# Designing a minibinder for a bacterial (2Fe-2S)-binding protein

The target is a bacterial (2Fe-2S)-binding protein, or possibly one domain of it.

Target sequence: MPTVSVKNAQTAENTTPTERSFEVNEGELMFDGLDRQGCTLPHGCLAGSCGSCRVEILEGVENISPPSAIERNTIEALIAEYNQKYGEDHVKGKTIRLSCRTKVNGNVVIEALKS

The starting binder is a helical protein of 94 residues: DPYFYLDSDELLRALRKASKIFEKQEKKLDSKELRKYAIGILKTFEILIRILDNNPDADEYTKKEYRDEFEFMKERQKERLKKLAPGLKFDYNQ

The two are predicted to dock like this:
């Protein structure tokens, strides 16, 4: 079964950043697989239009579904927001995806992104 | 109809803004108000599909890809609303 490893997964009881790993079903949406096991990433619309489920893919980009045109449009808007707010170096080189739209087919390491 | 002439990027930006507003409000609103905003978001997806279908600059592959994505997004919003406002009827004709 594919494994999603979440870096800096904080809970209300634990303020120290930790890495937690979760087994998900092959082809399952990343957000859904984590949420059903109690790992609820930041989220909003859960449909890919709001961008609140944003994550960085740290490892395993080859193991996830490619982004659709709508997801790419939302990611482009997120990158523009980051560039305006923090400068172009802040997210340069990062692989940004929406966990509510990303299907997991193999092992992947992620970290939730702040807005 | 003024929305016939907005391109898909403008509509997606409007949808993104509306979705962020809904996210901010959902923790503050009762189920009646949430139902109102949620129906508005569902109607926005209907408008996006209609504008896409009438866009003369988009080829049929692009139209199909976007239509399939809007239908997925619409169904996800319906699922979310069932959790937030149990008993809300979603037999809203498209």
């Amino acid at each position: 079964m594919p494994t999603v490893s979440v870096k800096n997964a904080q809970t209300a009881e634990n303020t120290t950043p930790t890495e937690r790993s979760f087994e998900v079903n092959e082809g399952e949406l990343m957000f859904d697989g984590l949420d059903r096991q109690g790992c609820t990433l930041p989220h909003g619309c859960l449909a890919g239009s709001c961008g609140s489920c944003r994550v960085e893919i740290l490892e395993g980009v080859e193991n996830i579904s490619p982004p659709s045109a709508i997801e790419r449009n939302t990611i482009e808007a997120l990158i523009a927001e980051y560039n305006q707010k923090y400068g172009e170096d802040h997210v340069k080189g990062k692989t940004i995806r929406l966990s509510c739209r990303t299907k997991v087919n193999g092992n992947v390491v992620i970290e939730a992104l702040k807005s | 109809d003024p929305y016939f002439y907005l391109d898909s990027d403008e509509l997606l930006r409007a949808l993104r803004k509306a979705s962020k507003i809904f996210e901010k409000q959902e923790k503050k609103l009762d189920s009646k108000e949430l139902r109102k905003y949620a129906i508005g978001i569902l109607k926005t997806f209907e408008i996006l599909i209609r504008i896409l279908d009438n866009n003369p600059d988009a080829d049929e592959y692009t139209k199909k890809e976007y239509r399939d994505e809007f239908e997925f997004m619409k169904e996800r919003q319906k699922e979310r609303l069932k959790k937030l406002a149990p008993g809300l009827k979603f037999d809203y004709n498209q």

The target site includes a loop running from H43 to S52, a helical stretch from A69 to E81, and nearby L29, D32, S68 and R101. The binder faces it with helices 1 and 3. All structures and binding effects described here are computational predictions, with no experimental measurement behind them.

## Helices 1 and 3 against the target's loops and helix

Round 1. What does E23A/E69D do to the starting design?

Prediction: Predicted affinity increases, and both replacements are carried forward. Binder A23 still touches target G44 but gives up the hydrogen bond to S52. The shorter D69 keeps its links to target S68 and R101 and adds hydrogen bonds to the backbone of A69 and I70, while binder E65 gains a salt bridge with target R72. Aspartate may fit this spot more snugly, though neither replacement is tested alone.

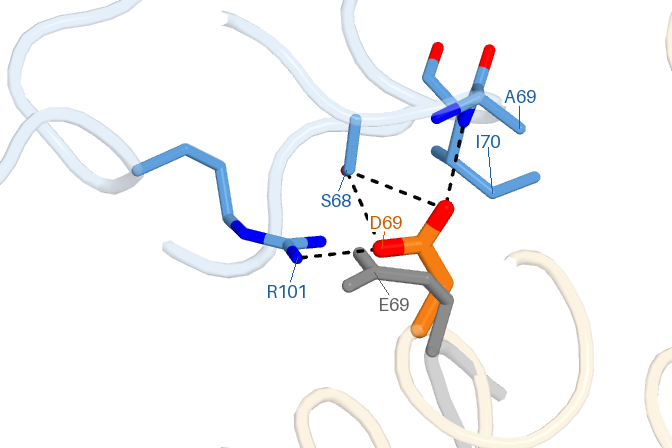
E69D beside target S68, A69, I70 and R101, with the old side chain gray, the new one orange and target residues blue. These views use one predicted model apiece and draw its polar contacts as dashes; the text follows the consensus of the predictions, so the two can differ.

Round 2. How does R16I, in helix 1, compare with the best design so far?

Prediction: It is far inferior by the score. Binder R16 hydrogen-bonds to target N73 and lies against A77, whereas isoleucine only touches S49. The site probably favors a long side chain with a polar tip.

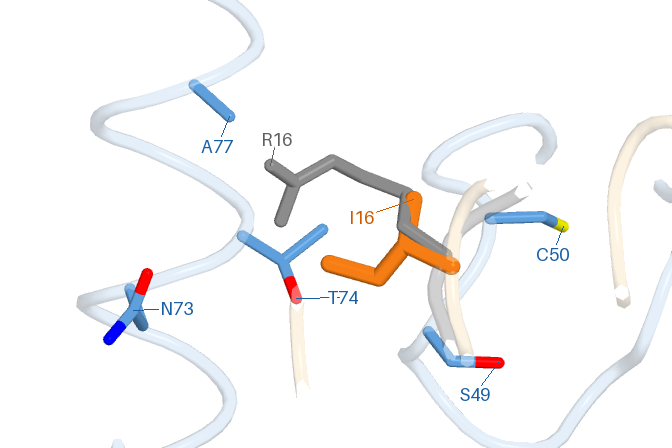
R16I with target S49, N73 and A77.

Round 3. What follows from S19K/F72M/R76I?

Prediction: Predicted affinity decreases sharply, and the binder cannot be placed reliably. Before the change, binder S19 hydrogen-bonds to target S49, F72 rests on L29, A47 and R101, and R76 engages D32 and the L46 backbone. Lysine may crowd the loop, and isoleucine cannot form a salt bridge, but their effects are not separated.

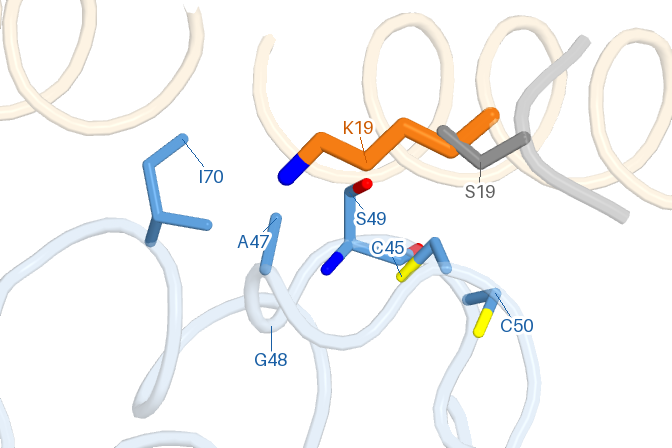
S19K, laid onto the earlier design's pose, near target C45, S49 and C50.

Round 4. How does K20I/F70L fare?

Prediction: The pair is inferior by the score. Binder I20 keeps contact with target C50 but loses lysine's salt bridge to E81. Binder R16 pairs with E81 instead and lets go of N73. L70 touches target I70, which F70 does not steadily do. The rearranged polar contacts could matter, but so could the leucine.

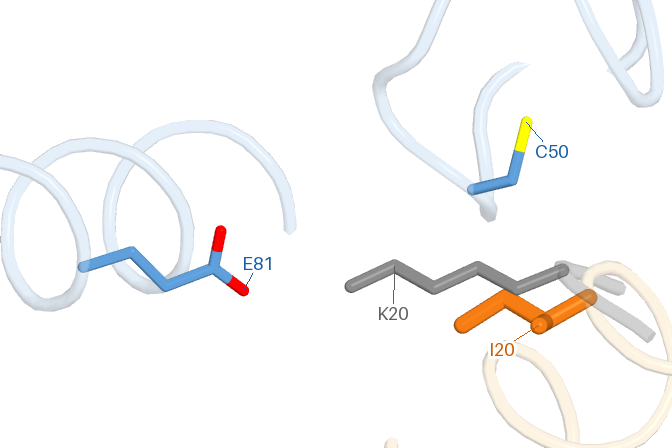
K20I with target C50 and E81.

Round 5. What is the effect of L12V in helix 1?

Prediction: Predicted affinity decreases. Both leucine and valine touch target N73, and no contact disappears, so the cause is unclear. Valine's lower preference for helices is one possibility.

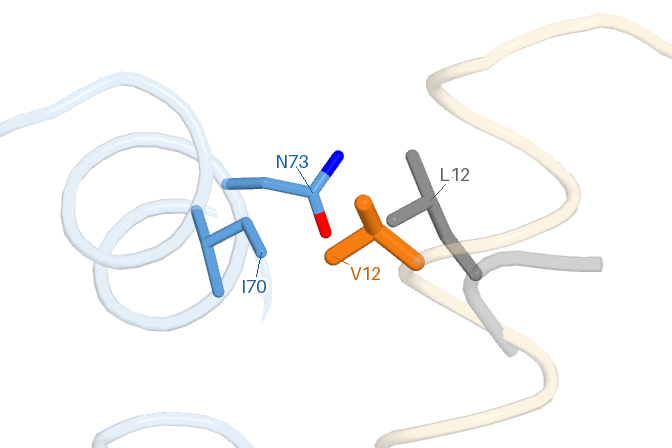
L12V near target I70 and N73.

Round 6. What happens with R16V/S19I/K20F?

Prediction: The variant is far inferior by the score and has no dependable binding arrangement. Nonpolar side chains replace the binder groups that hydrogen-bond to target N73 and S49 and pair with E81. This face of helix 1 seems to need some polar chemistry.

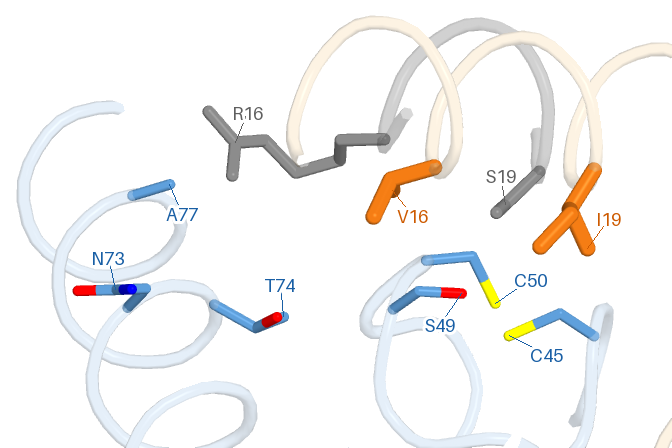
R16V and S19I near target S49, C50, N73 and A77.

Round 7. How does L12Q/R16Y/Y66W compare?

Prediction: Predicted affinity decreases. Binder Q12 adds a hydrogen bond to the backbone of target N73, and W66 touches I70 as well as A69. Y16 spreads over target C50, T74, A77 and L78 and hydrogen-bonds to E81, but lacks arginine's bond to N73. Broader contact does not guarantee a better design.

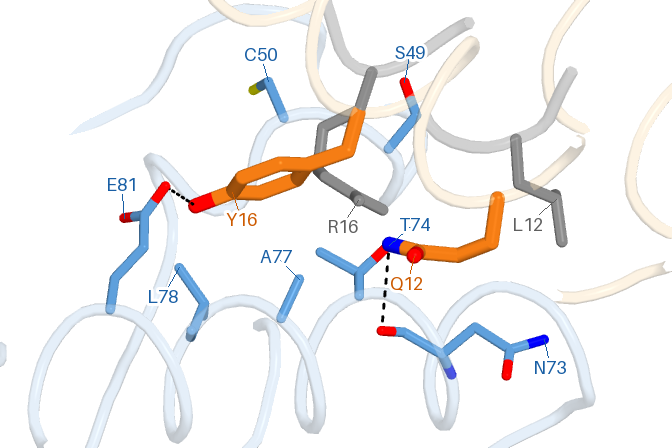
R16Y and L12Q with target C50, N73, T74, A77, L78 and E81.

## Helix 3 and its surroundings

Round 8. What does F70L do alone?

Prediction: It is inferior by the score. Binder L70 and M73 gain contact with target I70, while F72 loses A47. Phenylalanine may help arrange its neighbors without steadily touching the target. The decline in round 4 therefore cannot simply be assigned to K20I.

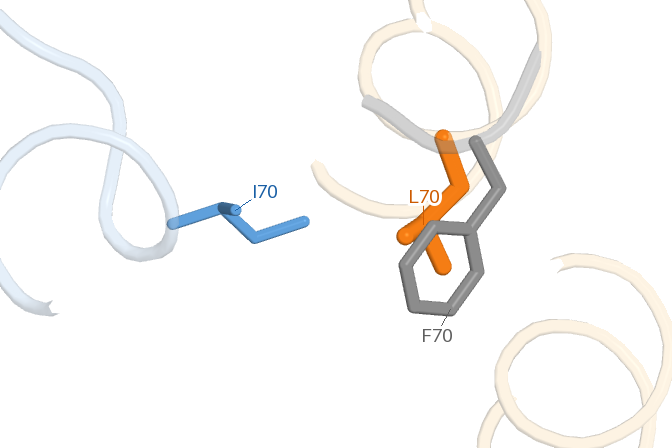
F70L beside target I70.

Round 9. What comes of F45L/F72I/R76K?

Prediction: Predicted affinity decreases greatly, and the binder's placement becomes uncertain. Binder F45, in helix 2, only grazes target I70 beforehand, while F72 covers L29, A47 and R101. Lysine retains the charge of R76 but may not bridge target D32 and the L46 backbone as arginine does. Any of the replacements could contribute.

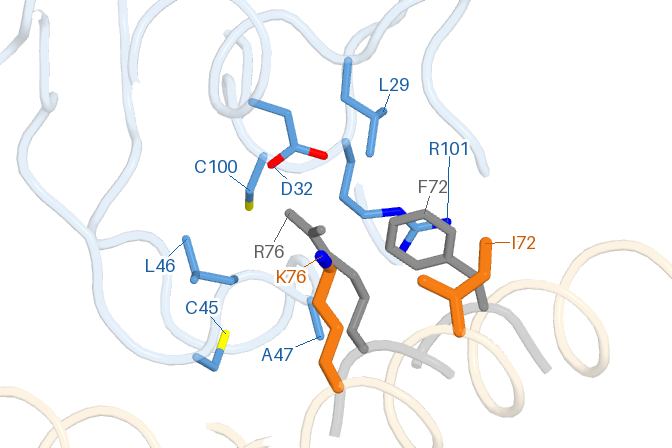
R76K and F72I near target L29, D32, L46, A47 and R101.

Round 10. How does F72V/R80H fare?

Prediction: This design is inferior by the score. Binder V72 keeps target R101 but no longer reaches L29 or A47. H80 preserves the hydrogen bond to the target's G44 backbone and adds contact with C45 and L46. Either the smaller valine or the loss of arginine's charge might be responsible.

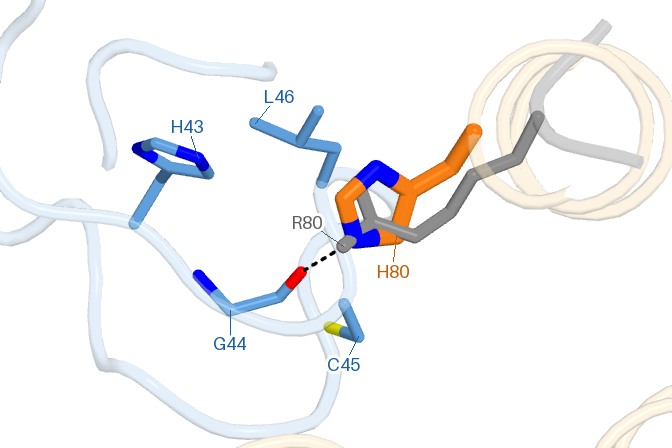
R80H beside target H43, G44, C45 and L46.

## The G44 loop and the N73 helix

Round 11. What is the effect of E26Q in helix 1?

Prediction: Predicted affinity increases greatly, and Q26 joins the best design so far. Binder E26 has no steady target contact, whereas glutamine hydrogen-bonds to the backbone of G44. Binder R80 also gains contact with target L46. Unlike a charged glutamate, an amide can donate a hydrogen bond to a backbone carbonyl, which plausibly suits this loop.

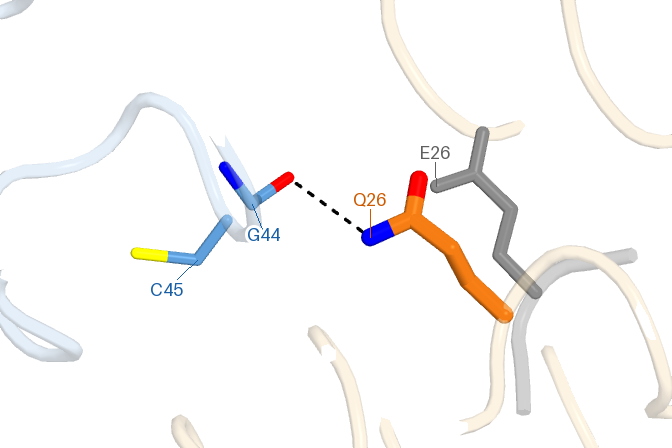
E26Q with target G44 and C45.

Round 12. What does R16I do with Q26 present?

Prediction: Predicted affinity decreases sharply, as in round 2. Binder position 16 again trades target N73 and A77 for S49, and Q26 loses its bond to G44. Arginine may help position the whole helix.

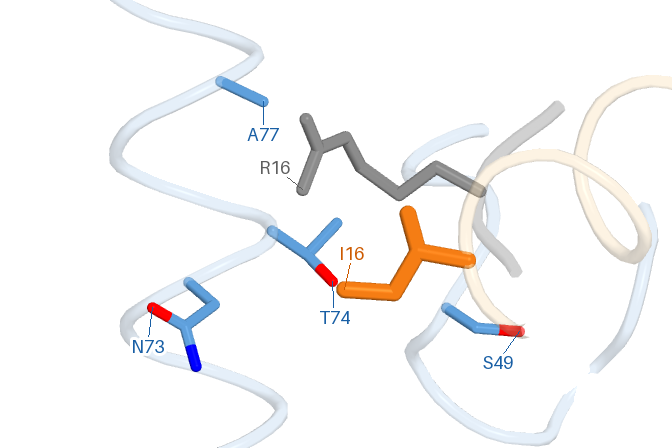
R16I near target S49, N73, T74 and A77.

Round 13. What follows from R16L/Q26E/M73K?

Prediction: The combination is far inferior by the score, with no trustworthy placement. It removes the binder groups bonded to target N73 and G44 and puts a charge where M73 touches target A47. The changes at 16 and 26 both run against earlier results, so lysine's own effect is unknown.

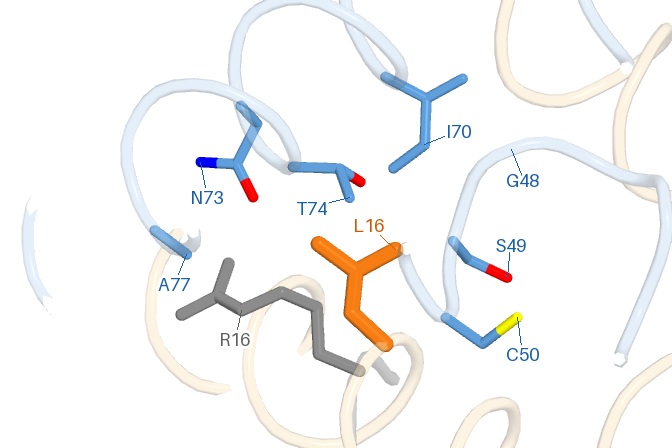
R16L, laid onto the earlier design's pose, near target S49, N73 and A77.

## Both flanks of the site and the binder's periphery

Round 14. What does F72I do alone?

Prediction: Predicted affinity is essentially unchanged, and F72 stays. Binder I72 keeps target R101 but loses L29 and A47, so the aromatic ring appears dispensable. The Q26 bond to target G44 and the R80 contact with L46 also vanish, suggesting that they do not fully explain round 11.

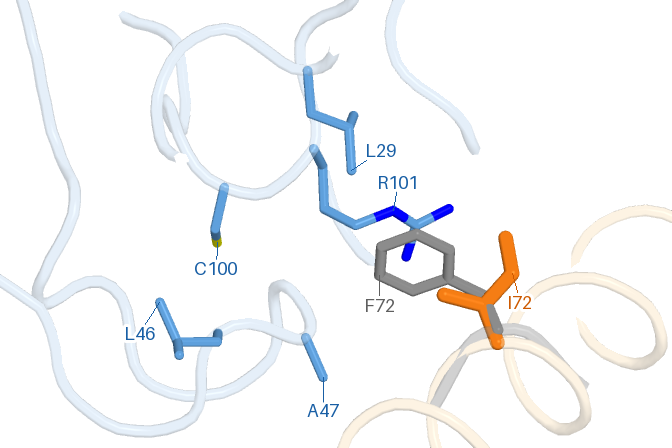
F72I with target L29, A47 and R101.

Round 15. How does R16Y/Q26N/E65I compare?

Prediction: It is far inferior by the score. Binder Y16 again reaches target E81 in place of N73. N26, shorter than glutamine, makes no steady contact, and I65 barely brushes target A69 and cannot pair with R72. These polar losses may add up.

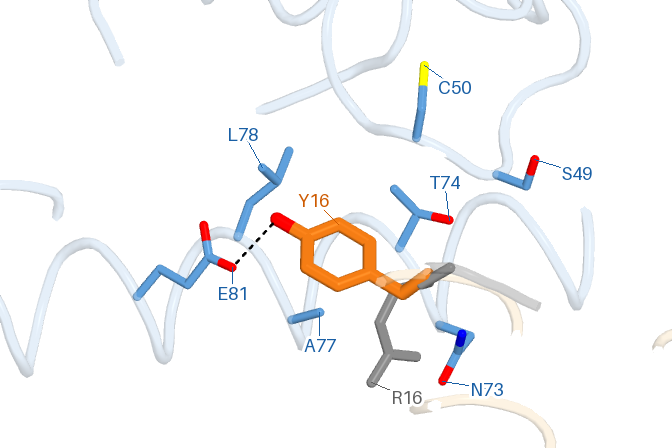
R16Y with target C50, N73, A77 and E81.

Round 16. What happens with D7N/R16I/K36R?

Prediction: Predicted affinity decreases steeply. Binder positions 7 and 36 have no steady target contact before or after. I16 touches target S49 and N73 but cannot make arginine's hydrogen bond. Given its effect alone, R16I is the likely cause.

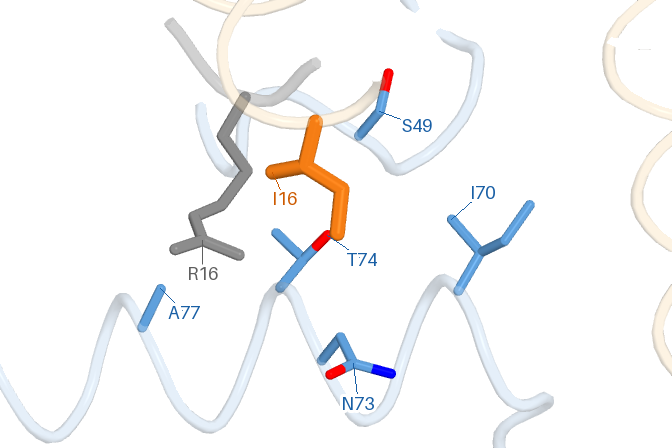
R16I beside target S49, I70, N73 and A77.

Round 17. What comes of Y66N/R76K?

Prediction: The pair is far inferior by the score. Binder N66 scarcely meets target A69, where tyrosine rests. K76 only skims L46 and A47, losing the D32 salt bridge and the backbone hydrogen bond. Binder E65 also parts from target R72. Positive charge alone seems insufficient at 76, although Y66N may share the cost.

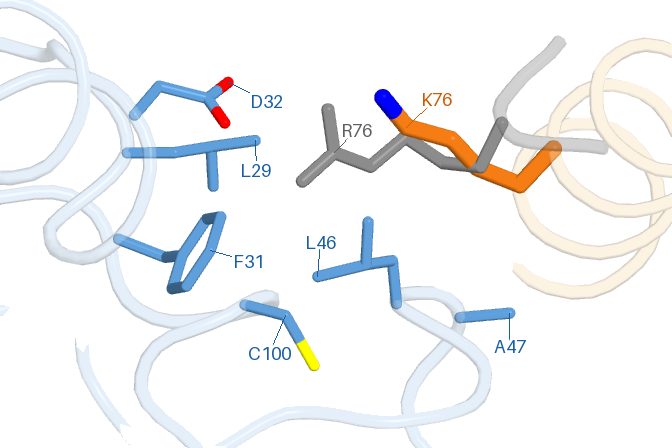
R76K near target D32, L46 and A47.

Round 18. What is the effect of D69Y/F72R/R76L?

Prediction: Predicted affinity decreases greatly, and no reliable complex emerges. The replacements remove the binder charges that pair with target R101 and D32. They also put an arginine where F72 lies against target R101, which could add repulsion.

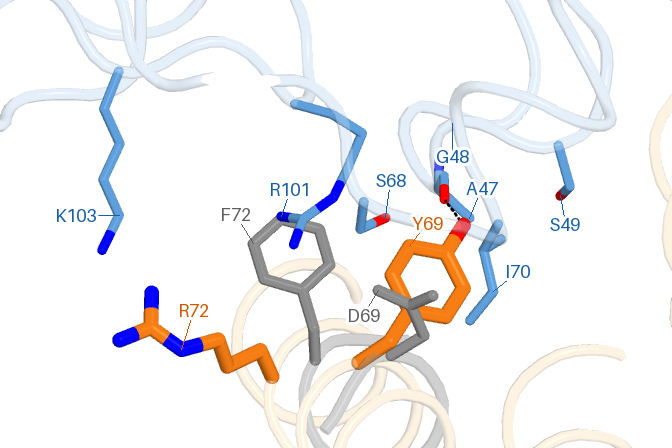
D69Y and F72R near target A47, S68, I70 and R101.

Round 19. How does F22Y/K36R/Y37R, in helices 1 and 2, fare?

Prediction: It is superior by the score, and all three replacements are kept. None of these positions steadily contacts the target before or after, but binder Q77 gains a hydrogen bond to the backbone of target C45. The benefit may be indirect, and no single replacement can be credited.

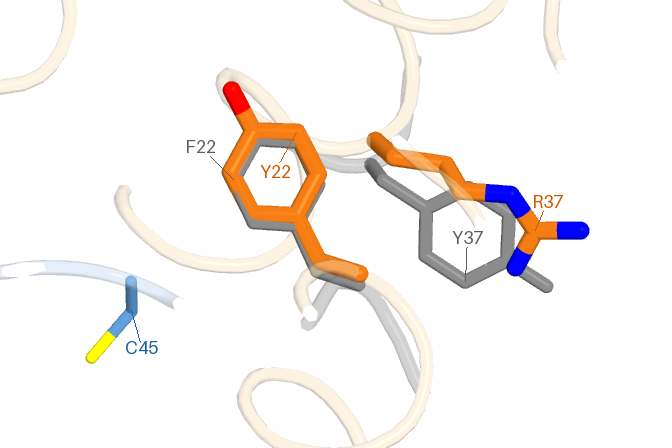
F22Y and Y37R with target C45.

## What this target wants from a binder

The best design overall carries F22Y/E23A/E26Q/K36R/Y37R/E69D. It is far superior to the start by the score, and its interface is predicted with confidence.

Final sequence: DPYFYLDSDELLRALRKASKIYAKQQKKLDSKELRRRAIGILKTFEILIRILDNNPDADEYTKKEYRDDFEFMKERQKERLKKLAPGLKFDYNQ

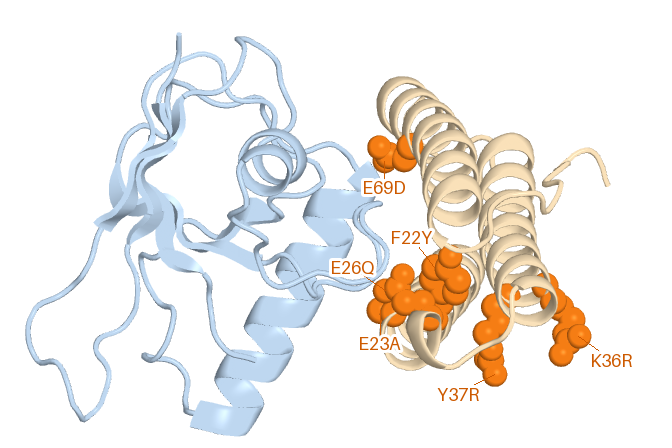
The final complex, with the target pale blue, the binder pale orange and side chains that differ from the start as orange spheres.

On binder helix 1, the predictions favor arginine at 16 to reach target N73 and glutamine at 26 beside G44. These have the clearest support from single replacements, and leucine also outranks valine at 12. Small S19 and A23 lie against the target's loop, and K20 pairs with target E81, though their individual roles are untested.

On helix 3, the favored design matches charges: binder E65 with target R72, D69 with R101, and R76 with D32. Binder D69, R76, Q77 and R80 also hydrogen-bond to the target's backbone, while Y66 and M73 supply nonpolar contact. Position 72 accepts phenylalanine or isoleucine, but 70 prefers phenylalanine to leucine.

The predictions argue against isoleucine at binder position 16 and glutamate at 26. Every variant that replaces R16, S19 or R76 ranks lower, even with lysine at 76, although the evidence for 19 and 76 comes only from combined changes. Overall, they favor well-placed polar groups over simply covering more of the target.